Client: The target is a TfoX/Sxy family DNA transformation protein from Bacteroidota, possibly one domain of it.

Target sequence: MNTLSNIKNIGPKTVQMLHDIGISSLEDLLQADYREIKKRLIARGIRPHLNMFYAIEMGLQNRTWHSITEQEKREIQHILGMAE

Starting nanobody, numbered sequentially along the chain: QVQLQESGGGLVAAGGSLRLSCAASGNTSLIAVMGWYRQAPGKERELVASISVGGITNYADSVKGRFTISRDNAKNTVYLAMASLKPEDTAVYYCAALDALSPSSTLGGDGGDLYWGQGTQVTVSS

Co-folded model of the target and the binder:
Amino acid sequence: MNTLSNIKNIGPKTVQMLHDIGISSLEDLLQADYREIKKRLIARGIRPHLNMFYAIEMGLQNRTWHSITEQEKREIQHILGMAE
Amino acid sequence: QVQLQESGGGLVAAGGSLRLSCAASGNTSLIAVMGWYRQAPGKERELVASISVGGITNYADSVKGRFTISRDNAKNTVYLAMASLKPEDTAVYYCAALDALSPSSTLGGDGGDLYWGQGTQVTVSS
Repeated sequence: MNTLSNIKNIGPKTVQMLHDIGISSLEDLLQADYREIKKRLIARGIRPHLNMFYAIEMGLQNRTWHSITEQEKREIQHILGMAE
Repeated sequence: QVQLQESGGGLVAAGGSLRLSCAASGNTSLIAVMGWYRQAPGKERELVASISVGGITNYADSVKGRFTISRDNAKNTVYLAMASLKPEDTAVYYCAALDALSPSSTLGGDGGDLYWGQGTQVTVSS
């Protein structure tokens, strides 16, 4: 449980949402496909928001939330098929 | 620990192409980003390209449009496809990996907790 909470930008609400969809460790998150995470959230009635994926990506890279570039945001948007 | 092994370097004429490979082995489960740095004689090591496990890429301005980083589905090997090579690209190319729990601050930083390969020479003749 606490391994996910050691990641930058990832607060208790995000940790709980990841646990609810079967992602309980950092290793689980590093192996997860963002498209599959989106799918599992929708199946649980949770609306996926781009800011959560931005926070996860920056956290996995050990970067602060605000360091994400517009190019990186567009890549994430493309992967997820989501618009701002 | 993580071991990184580069391959694919060599001598090539200007305008040519090379493909570098980097295989990661050992305790690879926490690797979050892999990438390539290069160092020409008398110059500082610089980031060339990186790719995260989420598939997010970054490139140095000097190589954008000419180099492409990719990873295989197992996420233990990354590739650098280099096209339209110039004599200025001559350098030792090093594979690097970032651990997700590393205190490193940026992809372009020399964050101290990066894993490094031994390097592979790329020489572009005019």

Consultant: The structures and outcomes here all come from a predictive model, with no binding measured.

Client: Does A100Y with S105R disrupt the binder's association with the target?

Consultant: Yes, predicted association is disrupted. In CDR3, A100 rests against target L26 and L30. Tyrosine reaches target I7, L26 and L60, but binder L101 loses target L26, and binder S102 loses its backbone hydrogen bond to target N62. R105 finds no lasting partner. The larger side chains may displace the loop, so the starting design remains the current lead.

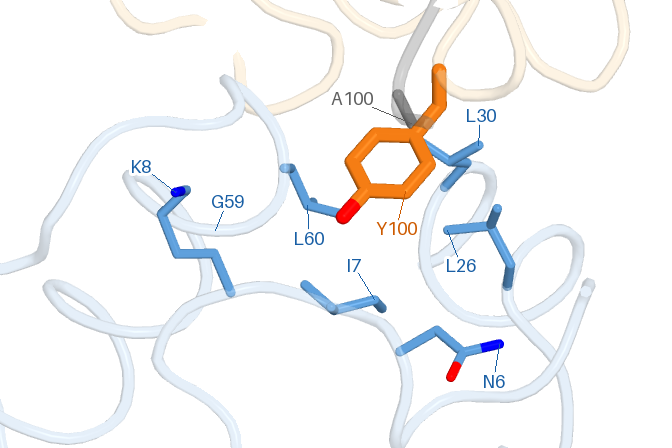
A100Y near target I7, L26 and L60, with the old side chain gray, the new one orange and target residues blue. These views use one predicted model apiece and draw its polar contacts as dashes; the text follows the consensus of the predictions, so the two can differ.

Client: Predict the consequence of N58L with L101F for target engagement.

Consultant: Probably weaker engagement, so neither change stays. In CDR2, N58 hydrogen-bonds to target E72, whereas leucine can only lean against it. Binder T57 also loses its backbone bond to target Q71. F101 adds target N6 to its contact with L26, apparently without making up for those losses.

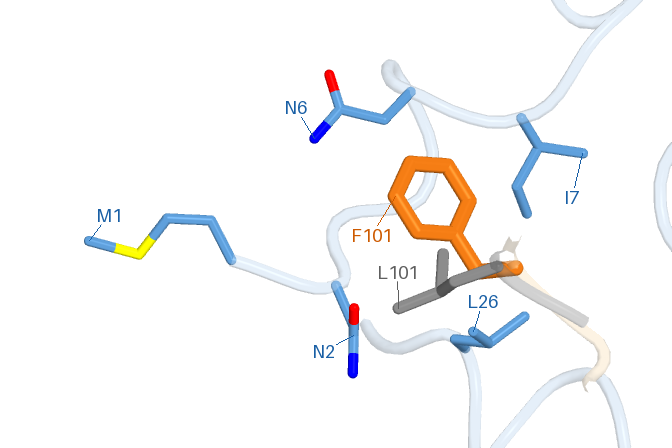
L101F beside target N6 and L26.

Client: With G55H and I56K, does the binder become less sticky?

Consultant: Yes, far less sticky in the prediction, and both are dropped. G55 only grazes target E75, but I56 nestles among target E57, E72, E75 and I76. Lysine might seem suited to those acids, yet the model cannot place this mutant reliably. Lost hydrophobic fit or crowding by histidine could be responsible.

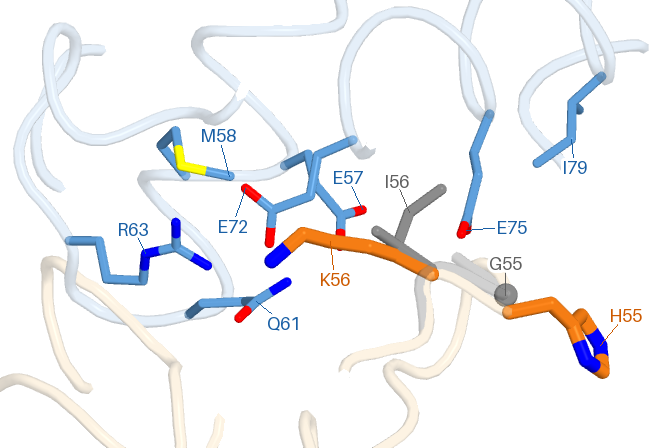
G55H and I56K near target E57, E72 and E75, with the mutant laid onto the earlier design's pose.

Client: Does L30K with I31M disrupt association?

Consultant: Yes, severely, according to the model. The binder's L30, in CDR1, lies against target L26, E27 and L30. Lysine merely brushes the last two and forms no salt bridge, while M31 loses isoleucine's faint contact with target L30. This patch seems to favor a hydrophobic partner, and the current lead stands.

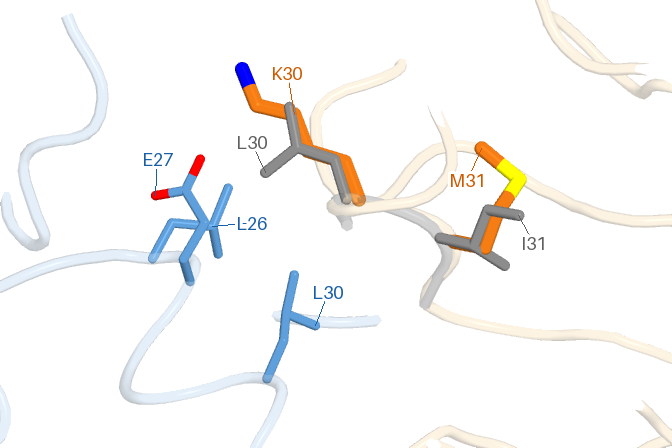
L30K and I31M opposite target L26, E27 and L30.

Client: What do A100P and T106N mean for engagement?

Consultant: Probably stronger engagement, and this mutant becomes the current lead. Position 100 keeps target L26 and trades target L30 for L60. Binder A32 now meets target L60 too, and binder L101 gains target N6. N106 skims target Q61, N62 and R63, where threonine skimmed only R63. Proline's compact ring may brace the loop against the leucines, though the two changes cannot be credited separately.

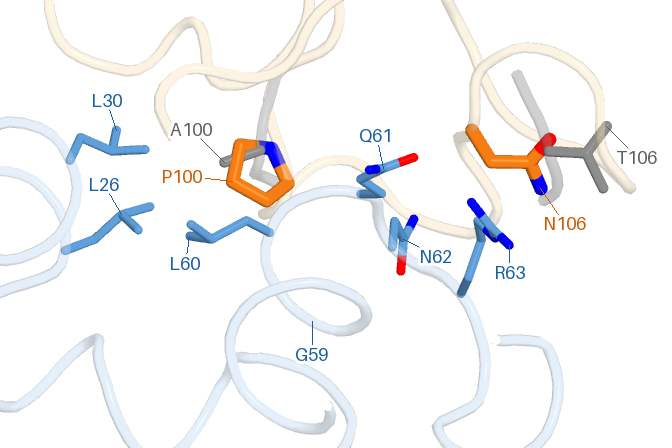
A100P and T106N with target L26, L60, N62 and R63.

Client: With G54Y and L101Q, is the binder less sticky?

Consultant: No, it is predicted to be about equally sticky, so the current lead is kept. In CDR2, G54 hardly reaches the target. Tyrosine lies against target A32, D33, Y34 and L60 and hydrogen-bonds to the backbone of target L29, while binder P100 gains target I7. However, Q101 gives up leucine's contacts with target T3 and N6, retaining L26. Gains and losses may cancel.

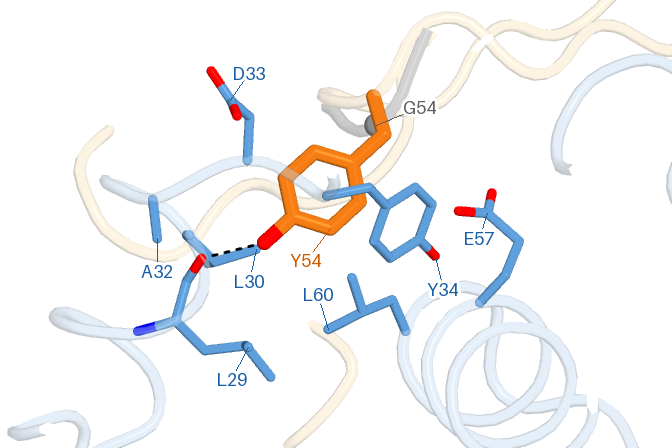
G54Y among target L29, A32, D33, Y34 and L60.

Client: Do V53W and I56Y disrupt association?

Consultant: Yes, predicted association is badly disrupted, and neither is retained. V53 normally touches target L30, and I56 sits between target I76 and the glutamates. With both enlarged, no dependable binding arrangement emerges. The aromatic rings may be too bulky for this face of CDR2.

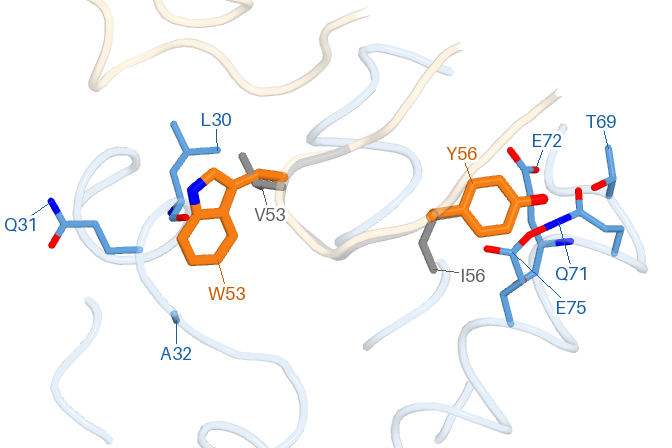
V53W and I56Y near target L30, E72 and E75, with the mutant laid onto the earlier design's pose.

Client: Predict the consequence of L30F with L98H.

Consultant: Probably weaker engagement, leaving the current lead in place. F30 keeps leucine's contact with target L26 and adds target N2 and E27. In CDR3, H98 meets target Q61 as leucine does. Binder T57 loses its backbone bond to target Q71, but otherwise the contacts offer little explanation.

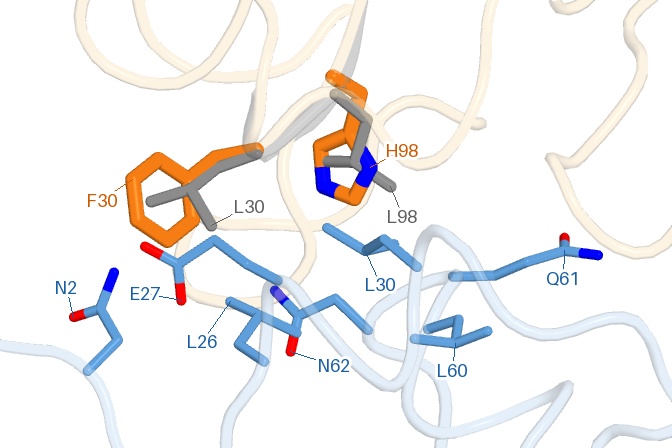
L30F and L98H with target N2, L26, E27 and Q61.

Client: Would V53I with L101K make it less sticky?

Consultant: Yes, much less sticky in the model, so both are discarded. I53 preserves valine's contact with target L30, which binder L30 now also touches. K101 keeps target L26, exchanges target T3 and N6 for N2, and hydrogen-bonds to the backbone of target M1. A charge beside a hydrophobic patch may be costly, though the contacts alone don't explain so large a drop.

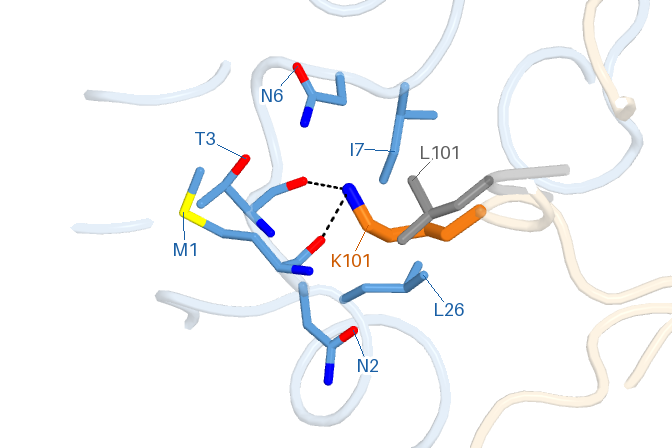
L101K near target M1, N2 and L26.

Client: Does S29L with S105H disrupt association?

Consultant: Yes, the model predicts a major disruption, and neither carries forward. In CDR1, leucine loses S29's contact with target E27. H105 hydrogen-bonds to target R63 in place of serine's backbone bond to target N62. Binder T57, N58 and P100 also lose their links to target Q71, E72 and L60, respectively, suggesting the whole binder shifts.

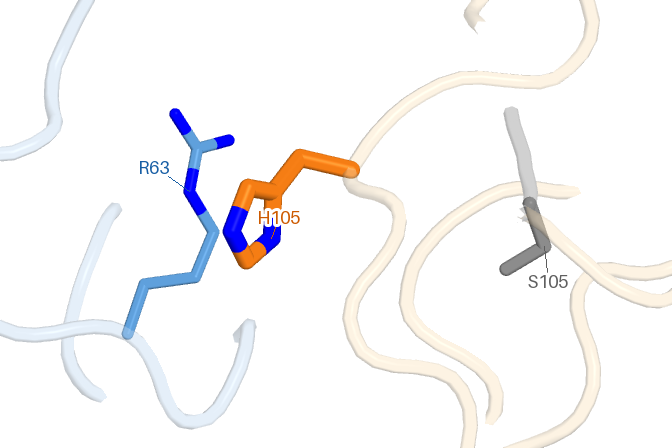
S105H beside target R63, with the old binder laid onto the new pose.

Client: How do G55L and P100R affect engagement?

Consultant: Probably far weaker engagement, so the current lead holds. L55 only grazes target E75 and I79, adding little over glycine. R100 hydrogen-bonds to the backbone of target G59 and L60 but abandons proline's contact with target L26. Binder A32, L101 and S102 lose their links to target L60, N6 and N62, respectively. As with tyrosine, a large residue at 100 seems to unsettle its neighbors.

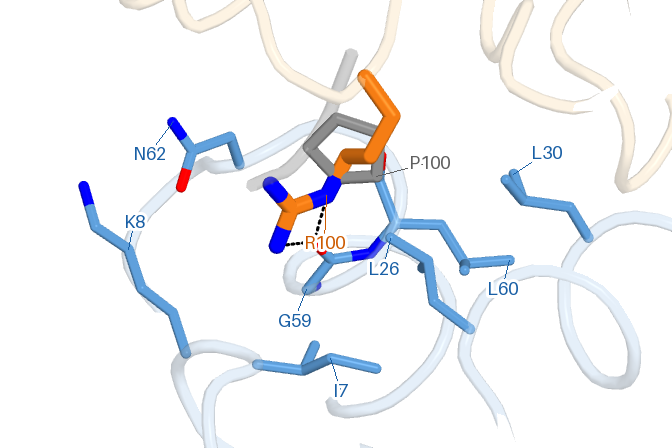
G55L's partner change P100R among target L26, G59, L60 and N62.

Client: With S104T and S105G, does it become less sticky?

Consultant: No, it is predicted to become stickier, and this is now the current lead. Position 104 still just brushes target N62, and position 105 keeps its backbone hydrogen bond to that residue. The contacts don't explain the gain. Glycine may let CDR3 turn more comfortably, but threonine could also contribute.

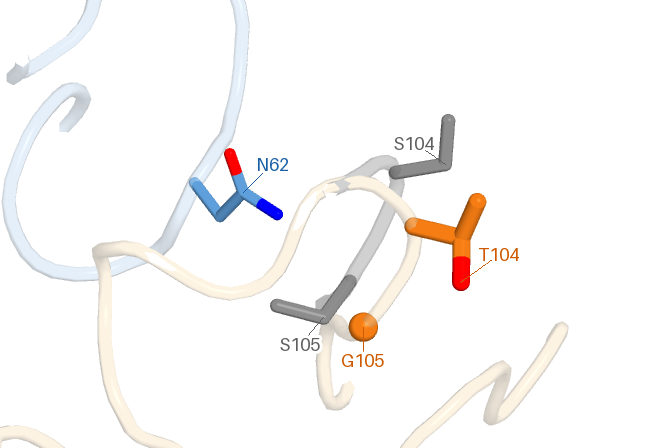
S104T and S105G beside target N62.

Client: Is association disrupted by I56T with L98F?

Consultant: Yes, drastically in the prediction, and both are set aside. The model finds no trustworthy placement, so new contacts are unknown. Threonine keeps I56's branching but offers less hydrophobic surface to target I76 and the glutamate side chains. Phenylalanine might also crowd target Q61, which L98 touches.

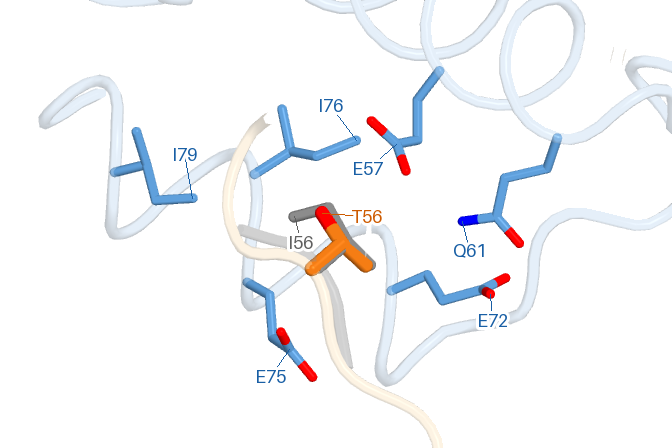
I56T near target E57, E72, E75 and I76, with the mutant laid onto the earlier design's pose.

Client: Predict what V33R with G105E does to engagement.

Consultant: Probably much weaker engagement, so neither is adopted. V33, in CDR1, sits against target Q61, and G105 bonds through its backbone to target N62. With long, charged side chains at both positions, the model cannot settle on a complex. Either might crowd this stretch of the target.

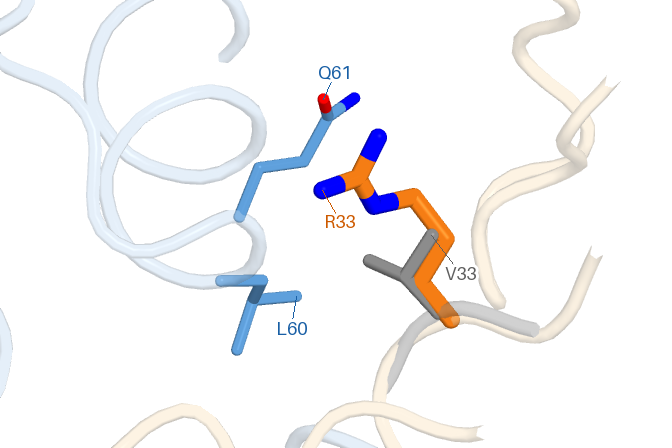
V33R near target L60 and Q61.

Client: Do G54N and P103Q leave the binder less sticky?

Consultant: No, the model makes it stickier, and it takes over as the current lead. Where glycine hardly makes contact, N54 hydrogen-bonds to target Y34 and E57. Q103 forms a backbone bond to target N62, which proline only skims, and binder T104 gains one too. Binder P100 and L101 both reach target I7. Together these seem to outweigh the backbone bonds lost from binder T57 to target Q71 and from binder S102 to target N62.

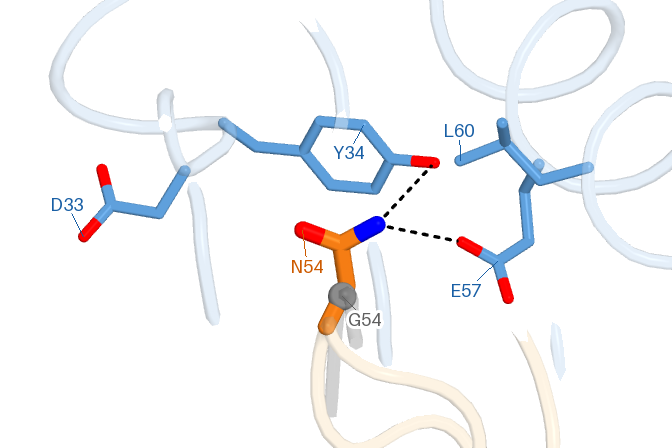
G54N beside target Y34 and E57.

Client: Does N58D with G105S disrupt association?

Consultant: Yes, predicted association suffers, and the current lead stays. D58 gains a salt bridge with target R63 but puts negative charge beside target E72, asparagine's hydrogen-bond partner. S105 loses glycine's backbone bond to target N62, binder Q103 and T104 lose theirs, and binder P100 leaves target I7. Charge repulsion and a rearranged CDR3 are both plausible causes.

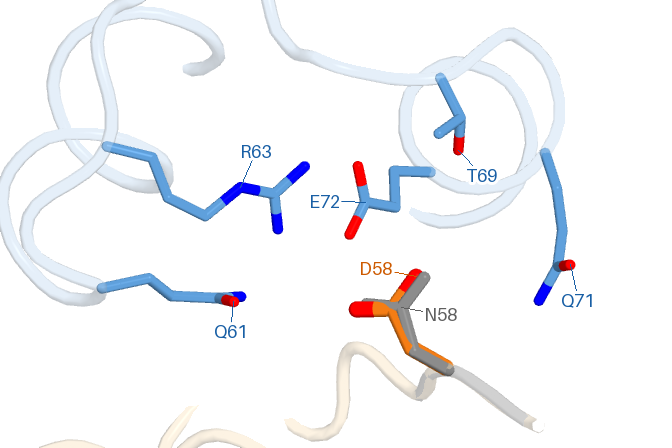
N58D near target R63 and E72.

Client: What is the consequence of A32Y with I56K for engagement?

Consultant: Probably far weaker engagement, and neither is kept. Y32 extends alanine's contact with target L60 to target L30, E57 and Q61, hydrogen-bonding to E57. K56 forms a salt bridge with target E75 but surrenders target E57, E72 and I76. Binder S102 regains target N62, yet binder V33, S52 and N54 lose their links to target Q61, E57 and Y34, respectively. The new polar contacts apparently cannot replace the original fit.

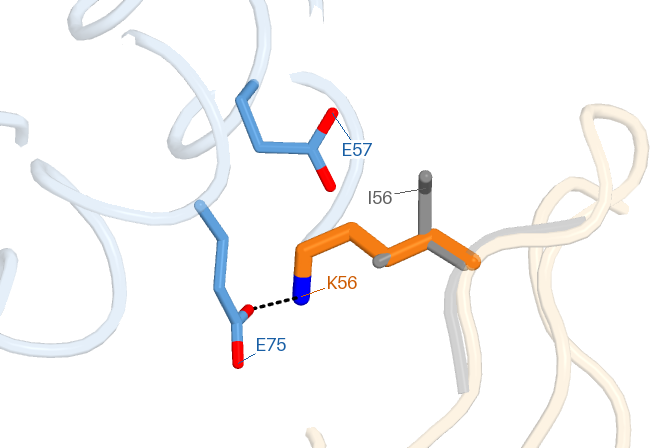
I56K near target E57 and E75, with the old binder laid onto the new pose.

Client: With S52H and G105N, does the binder become less sticky?

Consultant: Yes, far less sticky by prediction, so both are left out. In CDR2, H52 keeps serine's hydrogen bond to target E57 and also presses against target L60. Binder I56 trades target E72 for I79, while binder N54 and T57 lose hydrogen bonds to target Y34 and E75, respectively. N105 loses glycine's hold on target N62. Extra bulk may be displacing both loops.

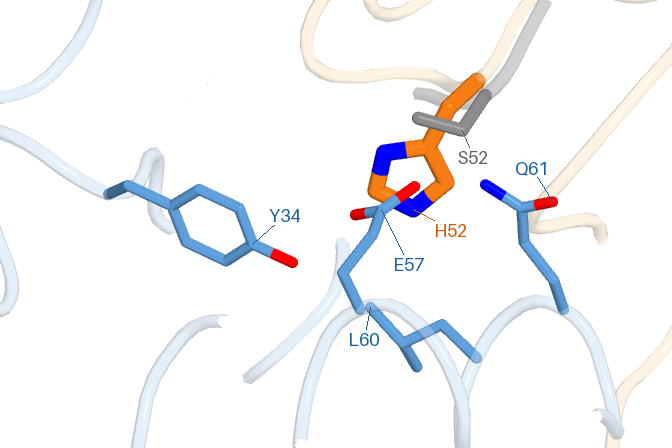
S52H among target Y34, E57, L60 and Q61.

Client: Which design is best overall?

Consultant: The one carrying G54N, A100P, P103Q, S104T, S105G and T106N. It is predicted to be far better than the start, with a confidently modelled interface.

Final sequence: QVQLQESGGGLVAAGGSLRLSCAASGNTSLIAVMGWYRQAPGKERELVASISVNGITNYADSVKGRFTISRDNAKNTVYLAMASLKPEDTAVYYCAALDPLSQTGNLGGDGGDLYWGQGTQVTVSS

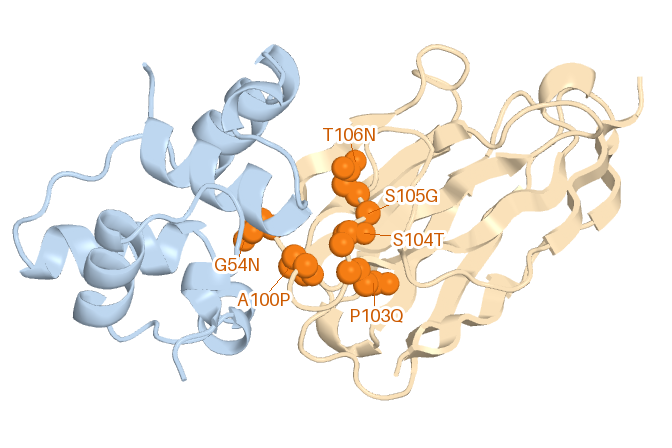
The whole final complex, with the target pale blue, the binder pale orange and side chains that differ from the start as orange spheres.

Client: What does this target want from a binder?

Consultant: The predictions favor three features, although paired changes leave each residue's share uncertain. First, the target's hydrophobic patch of I7, L26, L30 and L60 suits modest nonpolar side chains: binder L30, A32, V53, P100 and L101.

Second, the target's acidic face suits a branched hydrophobic residue surrounded by neutral hydrogen-bonding ones. Binder I56 sits against target I76 and the glutamates, and every mutant replacing it fares far worse. Around it, binder S52 bonds to target E57, N54 to Y34 and E57, T57 to E75, and N58 to E72.

Third, target N62 takes backbone hydrogen bonds from binder Q103, T104 and G105, with glycine apparently suiting that turn best. Binder N106 adds contact with target N62 and R63, while binder V33 and L98 cover target Q61.

The predictions argue against bulk at binder positions 32, 52, 100 and 105, positive charge at 30, 56 and 101, and an acid facing target E72. They favor preserving the existing fit over adding a salt bridge or extra contacts that cost neighboring residues theirs.